# A helical minibinder against a KTSC domain-containing protein

A tyrosine on a strand of the target, a KTSC domain-containing protein, lay at the center of the site, among hydrophobic side chains and several arginines.

Target sequence: MKAASIALCLSLLAVEAHAISRYTTTNMNCAAIQAAVQSEGAAILQWRSTRDPSLPLYGRYVANRRYCQMEEIAEIAYVPAADASCPVHRCARVFRNRGNR

Starting 68-residue binder: SREDRIYGQLWRWQQEFYEEAARLRGAAKRRAAIREVERTRRWLIQQNAADALEFFEEWARNLLRSLQ

Modelled complex:
């Protein structure tokens, strides 16, 4: 067996660390959107503004609070799905003062 | 996580930009978008946020194409 071939395979496996997944929600039903966020922990959800379709929108959505910073909660938000206005979670700060971290 | 911090900031700037863009039309809206994209790109480079920058560039191309 050749040691050089094994080293190359290990290098390629390290590249499998992926950027956060992205989903266009208006092409998916709500259950599929929720399943994607739950299975991956966090995902970028994107769609076009219904008020101004020239403006693409996006945000990071999470399965639960563990995917947020220490002083954040996972609050309910809605994204447009093919079949419904779909409840998902987004991290939000709970500070009493505007702009504090 | 660092990812949450970066995308949280991007989301806030996006909301501010969209409030501004609602009051603009045509070339003025496109110029405001270009300005916002350039500032955000610089910040992402300063953060060394390669994955977020890759996503942002695709999002920005989509935005500017729609405003032509």
């Amino acid at each position: 067996m050749k040691a050089a071939s094994i080293a190359l395979c290990l290098s390629l496996l390290a590249v499998e660390a992926h950027a956060i997944s992205r989903y266009t929600t208006t092409n998916m039903n709500c259950a599929a959107i929720q399943a994607a966020v739950q299975s991956e922990g966090a995902a970028i959800l994107q769609w076009r503004s219904t008020r101004d379709p020239s403006l693409p929108l996006y945000g990071r959505y999470v399965a639960n609070r563990r995917y947020c910073q220490m002083e954040e909660i996972a609050e309910i938000a809605y994204v447009p799905a093919a079949d419904a206005s779909c409840p998902v979670h987004r991290c939000a700060r709970v500070f009493r003062n505007r702009g504090n971290r | 996580s660092r990812e949450d911090r970066i995308y949280g900031q991007l989301w806030r700037w996006q909301q501010e930009f969209y409030e501004e863009a609602a009051r603009l039309r045509g070339a003025a809206k496109r110029r405001a978008a270009i300005r916002e994209v350039e500032r955000t790109r610089r910040w992402l480079i300063q953060q060394n946020a390669a994955d977020a920058l890759e996503f942002f560039e695709e999002w920005a191309r989509n935005l500017l194409r729609s405003l032509q």

Binder helices 1 and 3 met over that tyrosine, target Y58. All structures and binding outcomes here were computed, and none came from an assay. Residues belong to the binder unless assigned to the target.

## 1. N62->F

N62, on helix 3, grazed target R48 and P56. In the N62->F variant, predicted recognition was far poorer than in the parent sequence, the best design at that point. No reliable pose emerged; perhaps the ring fitted this partly charged spot badly.

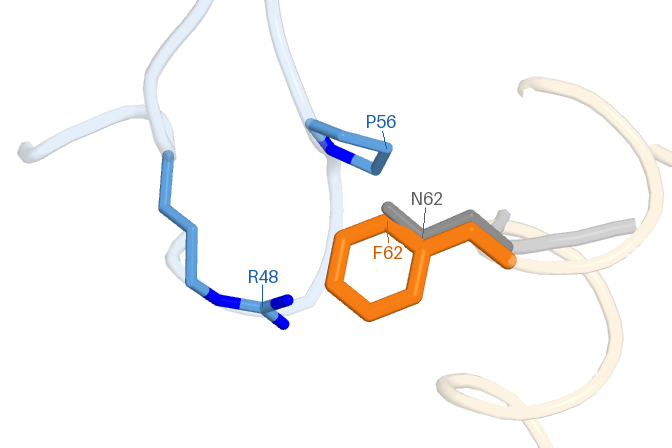
N62->F beside target R48 and P56, with the old side chain gray, the new one orange and target residues blue. Throughout, dashed lines are the polar contacts of just the one model drawn; the text counts only contacts that most of the models share.

## 2. N62->D

The same lightly engaged asparagine became aspartate. Modelled association was favored over that of the parent sequence, and the mutation was kept. D62 packed against target P56 and formed a salt bridge with target R48, suggesting a benefit from complementary charge without added bulk.

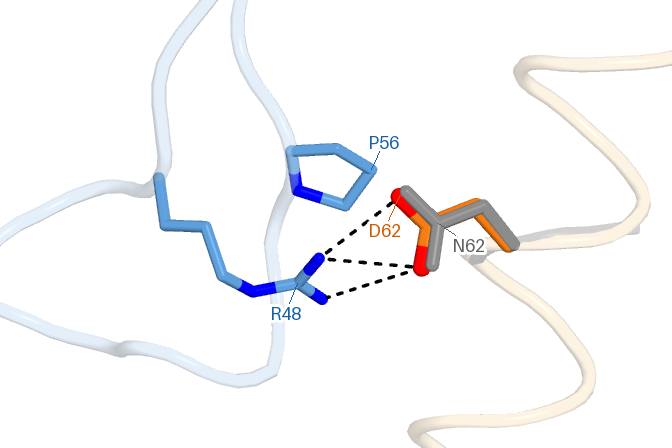
N62->D beside target R48 and P56.

## 3. D4->A, Y18->F, W59->Y

On helix 1, D4 paired with target R60 and contacted target Q69 and C91, while Y18 covered target L55 to L57. Both Y18 and helix 3's W59 hydrogen-bonded to the target P56 backbone. The mutations left a stronger predicted binder and were all carried forward. Y59 kept its bond, F18 retained only packing, and A4 made little contact. Removing D4's repulsion with target E72 may have helped, but no mutation was isolated.

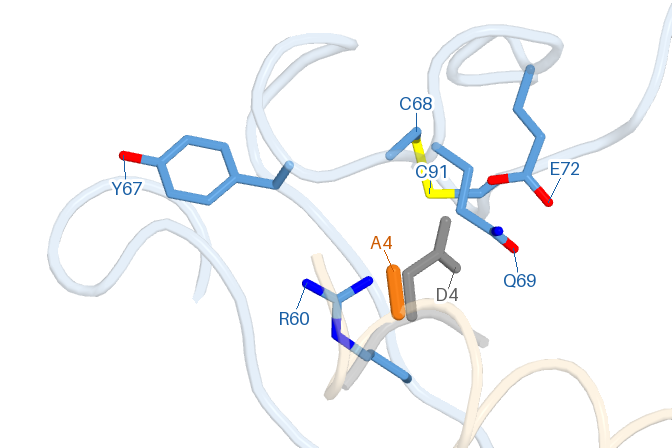
D4->A near target R60, Q69, E72 and C91.

## 4. D62->N

D62, paired with target R48, reverted to asparagine. This left the modelled grip about unchanged, and D62 stayed. N62 lacked the salt bridge, so the earlier benefit appeared uncertain or dependent on the surrounding sequence.

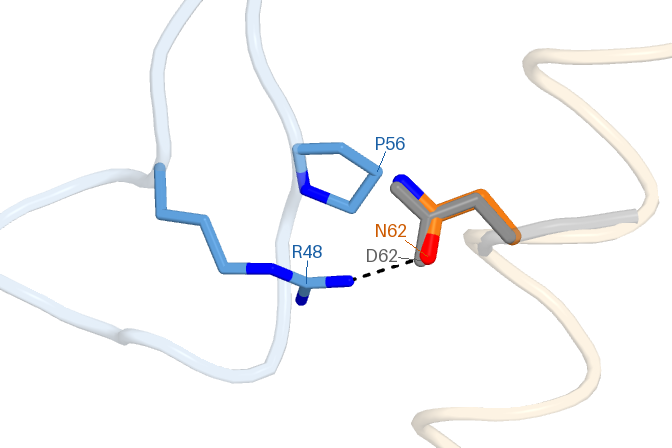
D62->N beside target R48 and P56.

## 5. E58->R, Y59->L, L67->S

Along helix 3, E58 paired with target R22, Y59 lay against target P56 and Y58, and L67 brushed target S54. In this variant, computed recognition fell far below that of the parent sequence. There was no dependable pose. Charge reversal opposite an arginine and loss of the tyrosine were both plausible causes.

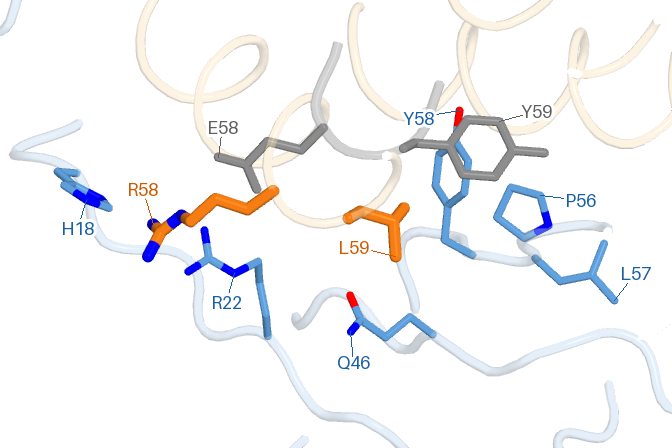
Y59->L and E58->R near target R22, P56 and Y58.

## 6. Y7->L, Q14->I, F55->M

Y7 rested on target I20, I44 and R60, and F55 on target R22, I44 and Y58. Q14 hydrogen-bonded to the target Y58 backbone. For the binder carrying these mutations, predicted association was heavily disfavored, and its placement was uncertain. Two rings and a hydrogen-bonding amide disappeared together, so their effects could not be separated.

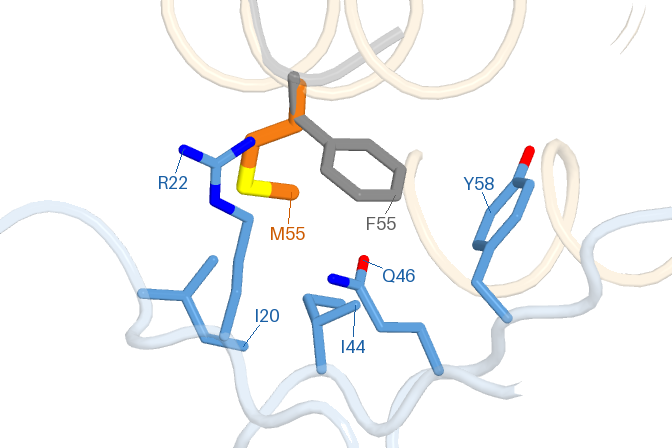
F55->M, overlaid on the parent pose, near target R22, I44 and Y58.

## 7. R5->V

R5, on helix 1, leaned against target loop residue Q69. Valine left an equally good binder in the prediction and was not adopted. It preserved the contact, which apparently needed neither length nor positive charge.

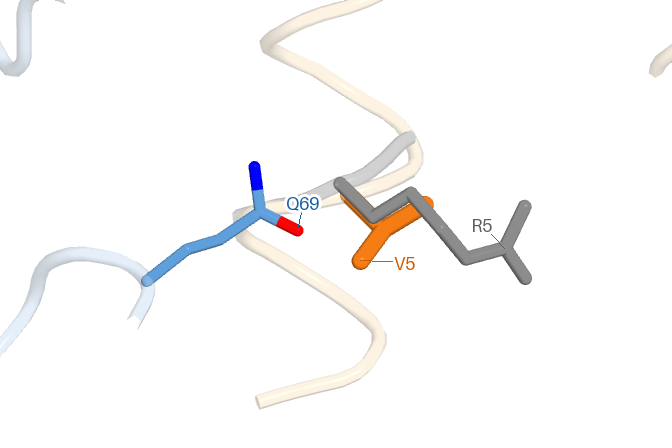
R5->V beside target Q69.

## 8. W11->N, K29->T

W11 spanned target Y58, G59 and R90, while K29 reached from helix 2 to target D52 and S54. Grafting both mutations onto the parent sequence loosened its predicted grip. N11 touched only target G59, and T29 had no stable partner. Q14 and S66 also lost contacts, though R12 gained one with target R93. Reduced aromatic packing or the missing lysine salt bridge could have been responsible.

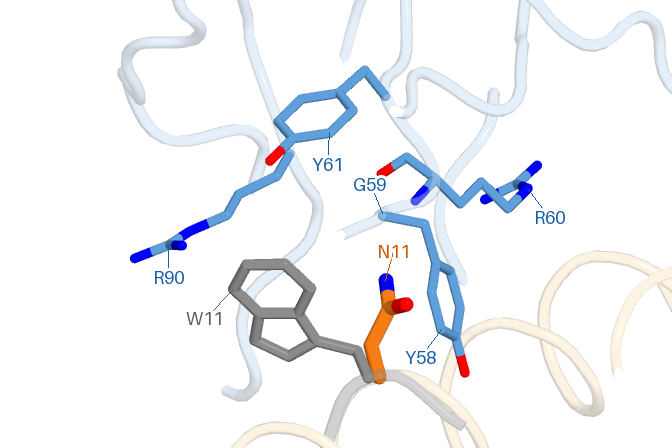
W11->N near target Y58, G59 and R90.

## 9. R5->T, L10->K, D62->L

R5 touched target Q69, L10 sat against target Y58, and D62 paired with target R48. In this variant, modelled recognition was much poorer, with no trustworthy pose. Since positions 5 and 62 had each tolerated another mutation, suspicion fell on the charge at hydrophobic position 10, although leucine at 62 might also have hurt.

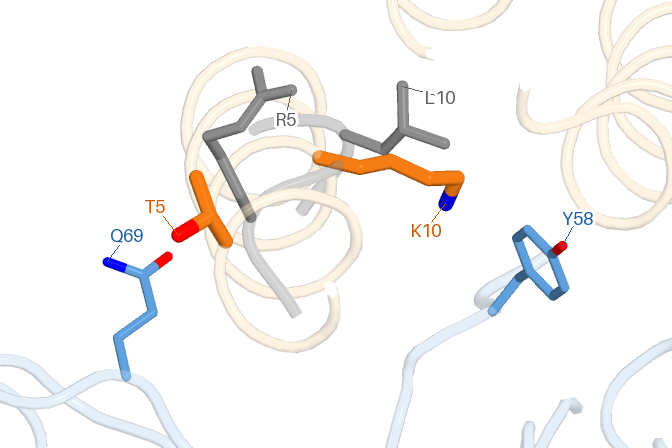
R5->T and L10->K near target Q69 and Y58.

## 10. Q14->M, D51->M, F55->I

Q14 engaged target L57 and Y58, D51 skimmed target A19, and F55 covered target R22, I44 and Y58. With these mutations, computed association was strongly disfavored relative to the parent sequence. The complex could not be placed reliably. As in variant 6, losing the amide or the ring offered a possible explanation.

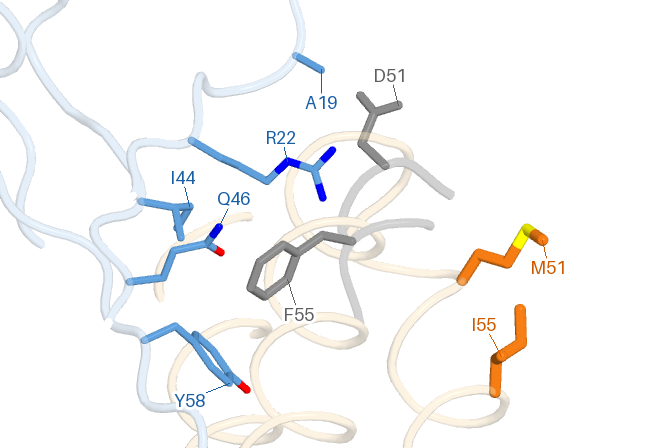
F55->I and D51->M, overlaid on the parent pose, near target A19, R22, I44 and Y58.

## 11. R5->H, S66->D

R5 contacted target Q69, while S66, late in helix 3, touched target S54 and hydrogen-bonded to target R48. The pair of mutations left a far weaker predicted binder. D66 formed a salt bridge with target R48, but D62 lost its own, and H5 scarcely reached target Q69. The aspartates may have competed for one arginine, though histidine could have contributed.

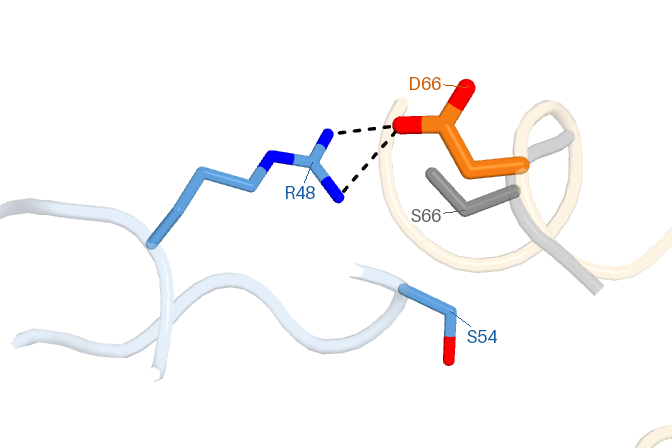
S66->D beside target R48 and S54.

## 12. E3->N, A4->I, F18->N

E3 formed a salt bridge with target R60, A4 made only glancing contacts, and F18 covered target L55 and L57. Introducing these mutations loosened the modelled grip. I4 gained packing against target R60, C68 and Q69, but N3 disengaged and N18 kept only target L55. The lost salt bridge was one plausible cause.

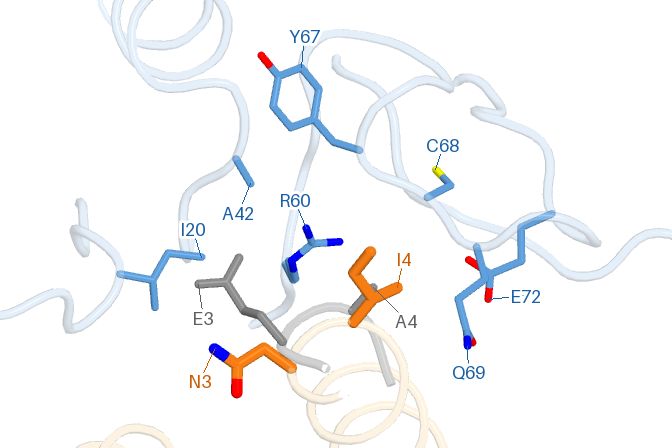
A4->I and E3->N near target I20, R60, C68 and Q69.

## 13. Y7->W, W11->Q, Y59->F

Y7 covered target I20, I44 and R60, W11 reached target Y58, G59 and R90, and Y59 bonded to the target P56 backbone. In this variant, predicted recognition was far poorer. W7 added contact with target Y58, Q11 traded packing for a hydrogen bond to the target R60 backbone, and F59 packed without bonding. The new contacts seemingly could not offset the losses.

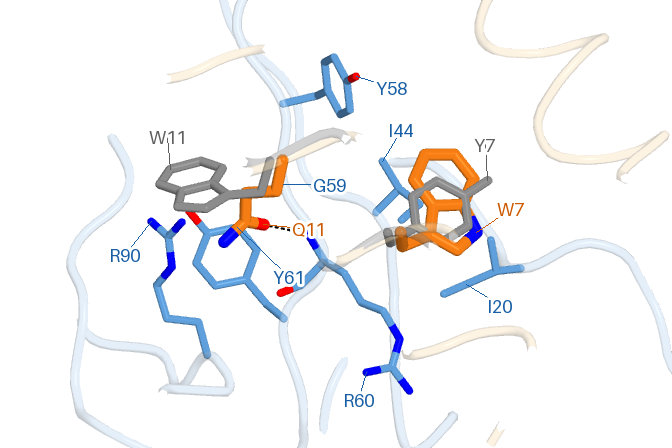
Y7->W and W11->Q near target I20, I44, Y58, R60 and R90.

## 14. Y7->L, Y59->F

Y7 lay over target I20, I44 and R60, and Y59 over target P56 and Y58. For the binder carrying both mutations, modelled association was sharply disfavored, and no credible pose resulted. Each had appeared in another poor variant, so either the lost ring at 7 or the lost hydroxyl at 59 could have mattered.

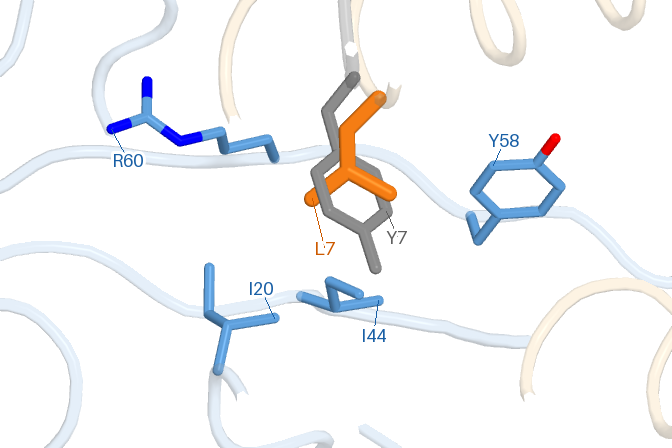
Y7->L near target I20, I44, Y58 and R60.

## 15. F18->E

F18 rested against target L55 and L57. Glutamate left a binder predicted to be about as good, and the parent sequence stood. E18 kept only target L57, and Y59 lost its backbone hydrogen bond, suggesting that neither that bond nor a ring at 18 was essential.

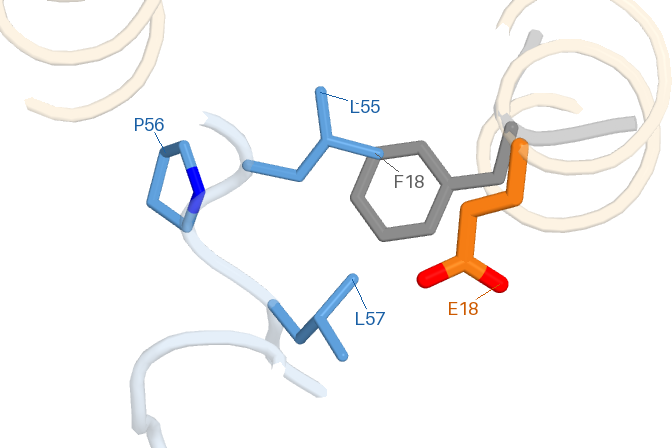
F18->E beside target L55, P56 and L57.

## 16. Q14->S

Q14 packed against target L57 and Y58 and bonded to the latter's backbone. Serine alone greatly loosened the computed grip. S14 still touched target Y58 but was probably too short to bond to the strand. New contacts from L10 and A21 did not compensate.

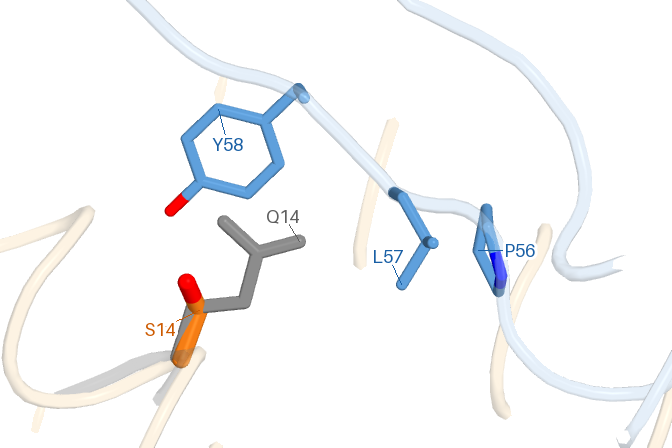
Q14->S beside target P56, L57 and Y58.

## 17. Q14->S, D62->Y

Q14 held the target Y58 backbone, and D62 paired with target R48. In the double variant, predicted recognition was far poorer than in the parent sequence. Y62 hydrogen-bonded to target R48 and packed against target P56, while S14 again lacked the backbone bond. The serine alone could have accounted for the decline.

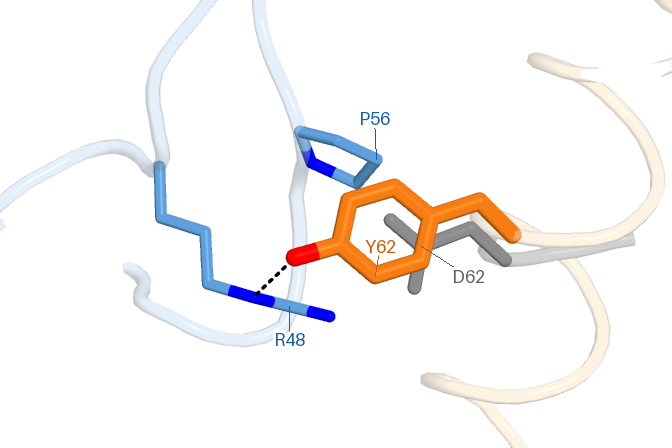
D62->Y beside target R48 and P56.

## 18. L10->M, F18->V

L10 touched target Y58, and F18 touched target L55 and L57. For the binder carrying both mutations, modelled association was favored over that of the parent sequence, and both were kept. M10 still met target Y58, V18 retained only target L55, and Y59 lost its backbone bond. These contacts did not explain the gain.

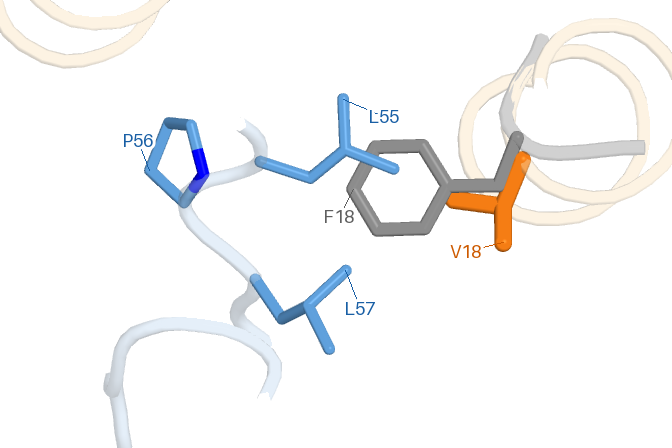
F18->V beside target L55, P56 and L57.

## What the predictions favored

Variant 18 was the best overall and was predicted to bind far better than the start. It carried D4->A, L10->M, Y18->V, W59->Y and N62->D.

Final sequence: SREARIYGQMWRWQQEFVEEAARLRGAAKRRAAIREVERTRRWLIQQNAADALEFFEEYARDLLRSLQ

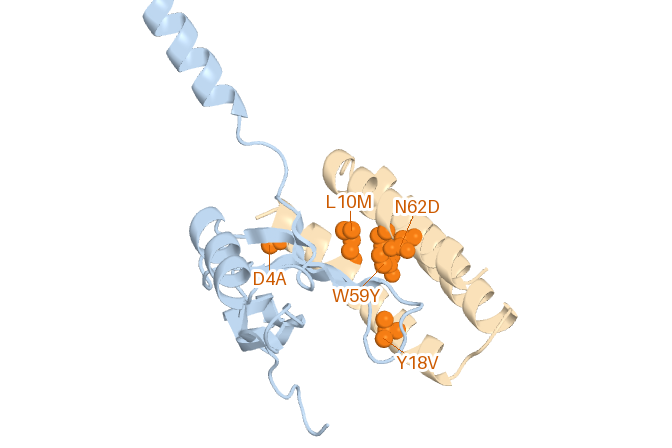
The final complex, with the target pale blue, the binder pale orange and side chains differing from the start as orange spheres.

The predictions most clearly favored glutamine at 14, long enough to hydrogen-bond to the target Y58 backbone. Around it they favored the aromatics Y7, W11, F55 and Y59 over the target's strands, plus a hydrophobic residue at 10, although that evidence came from combined mutations.

At the rim, the favored designs matched charges: E3 with target R60, K29 with target D52, and E58 with target R22. Target R48 was best served by aspartate or asparagine at 62 alongside serine at 66. Position 4 accommodated alanine, and positions 5 and 18 each accepted quite different side chains.

The predictions argued against shortening Q14 or placing phenylalanine at 62. Less directly, they disfavored stripping the central rings, putting positive charge at 10 or 58, and adding a second acid beside target R48.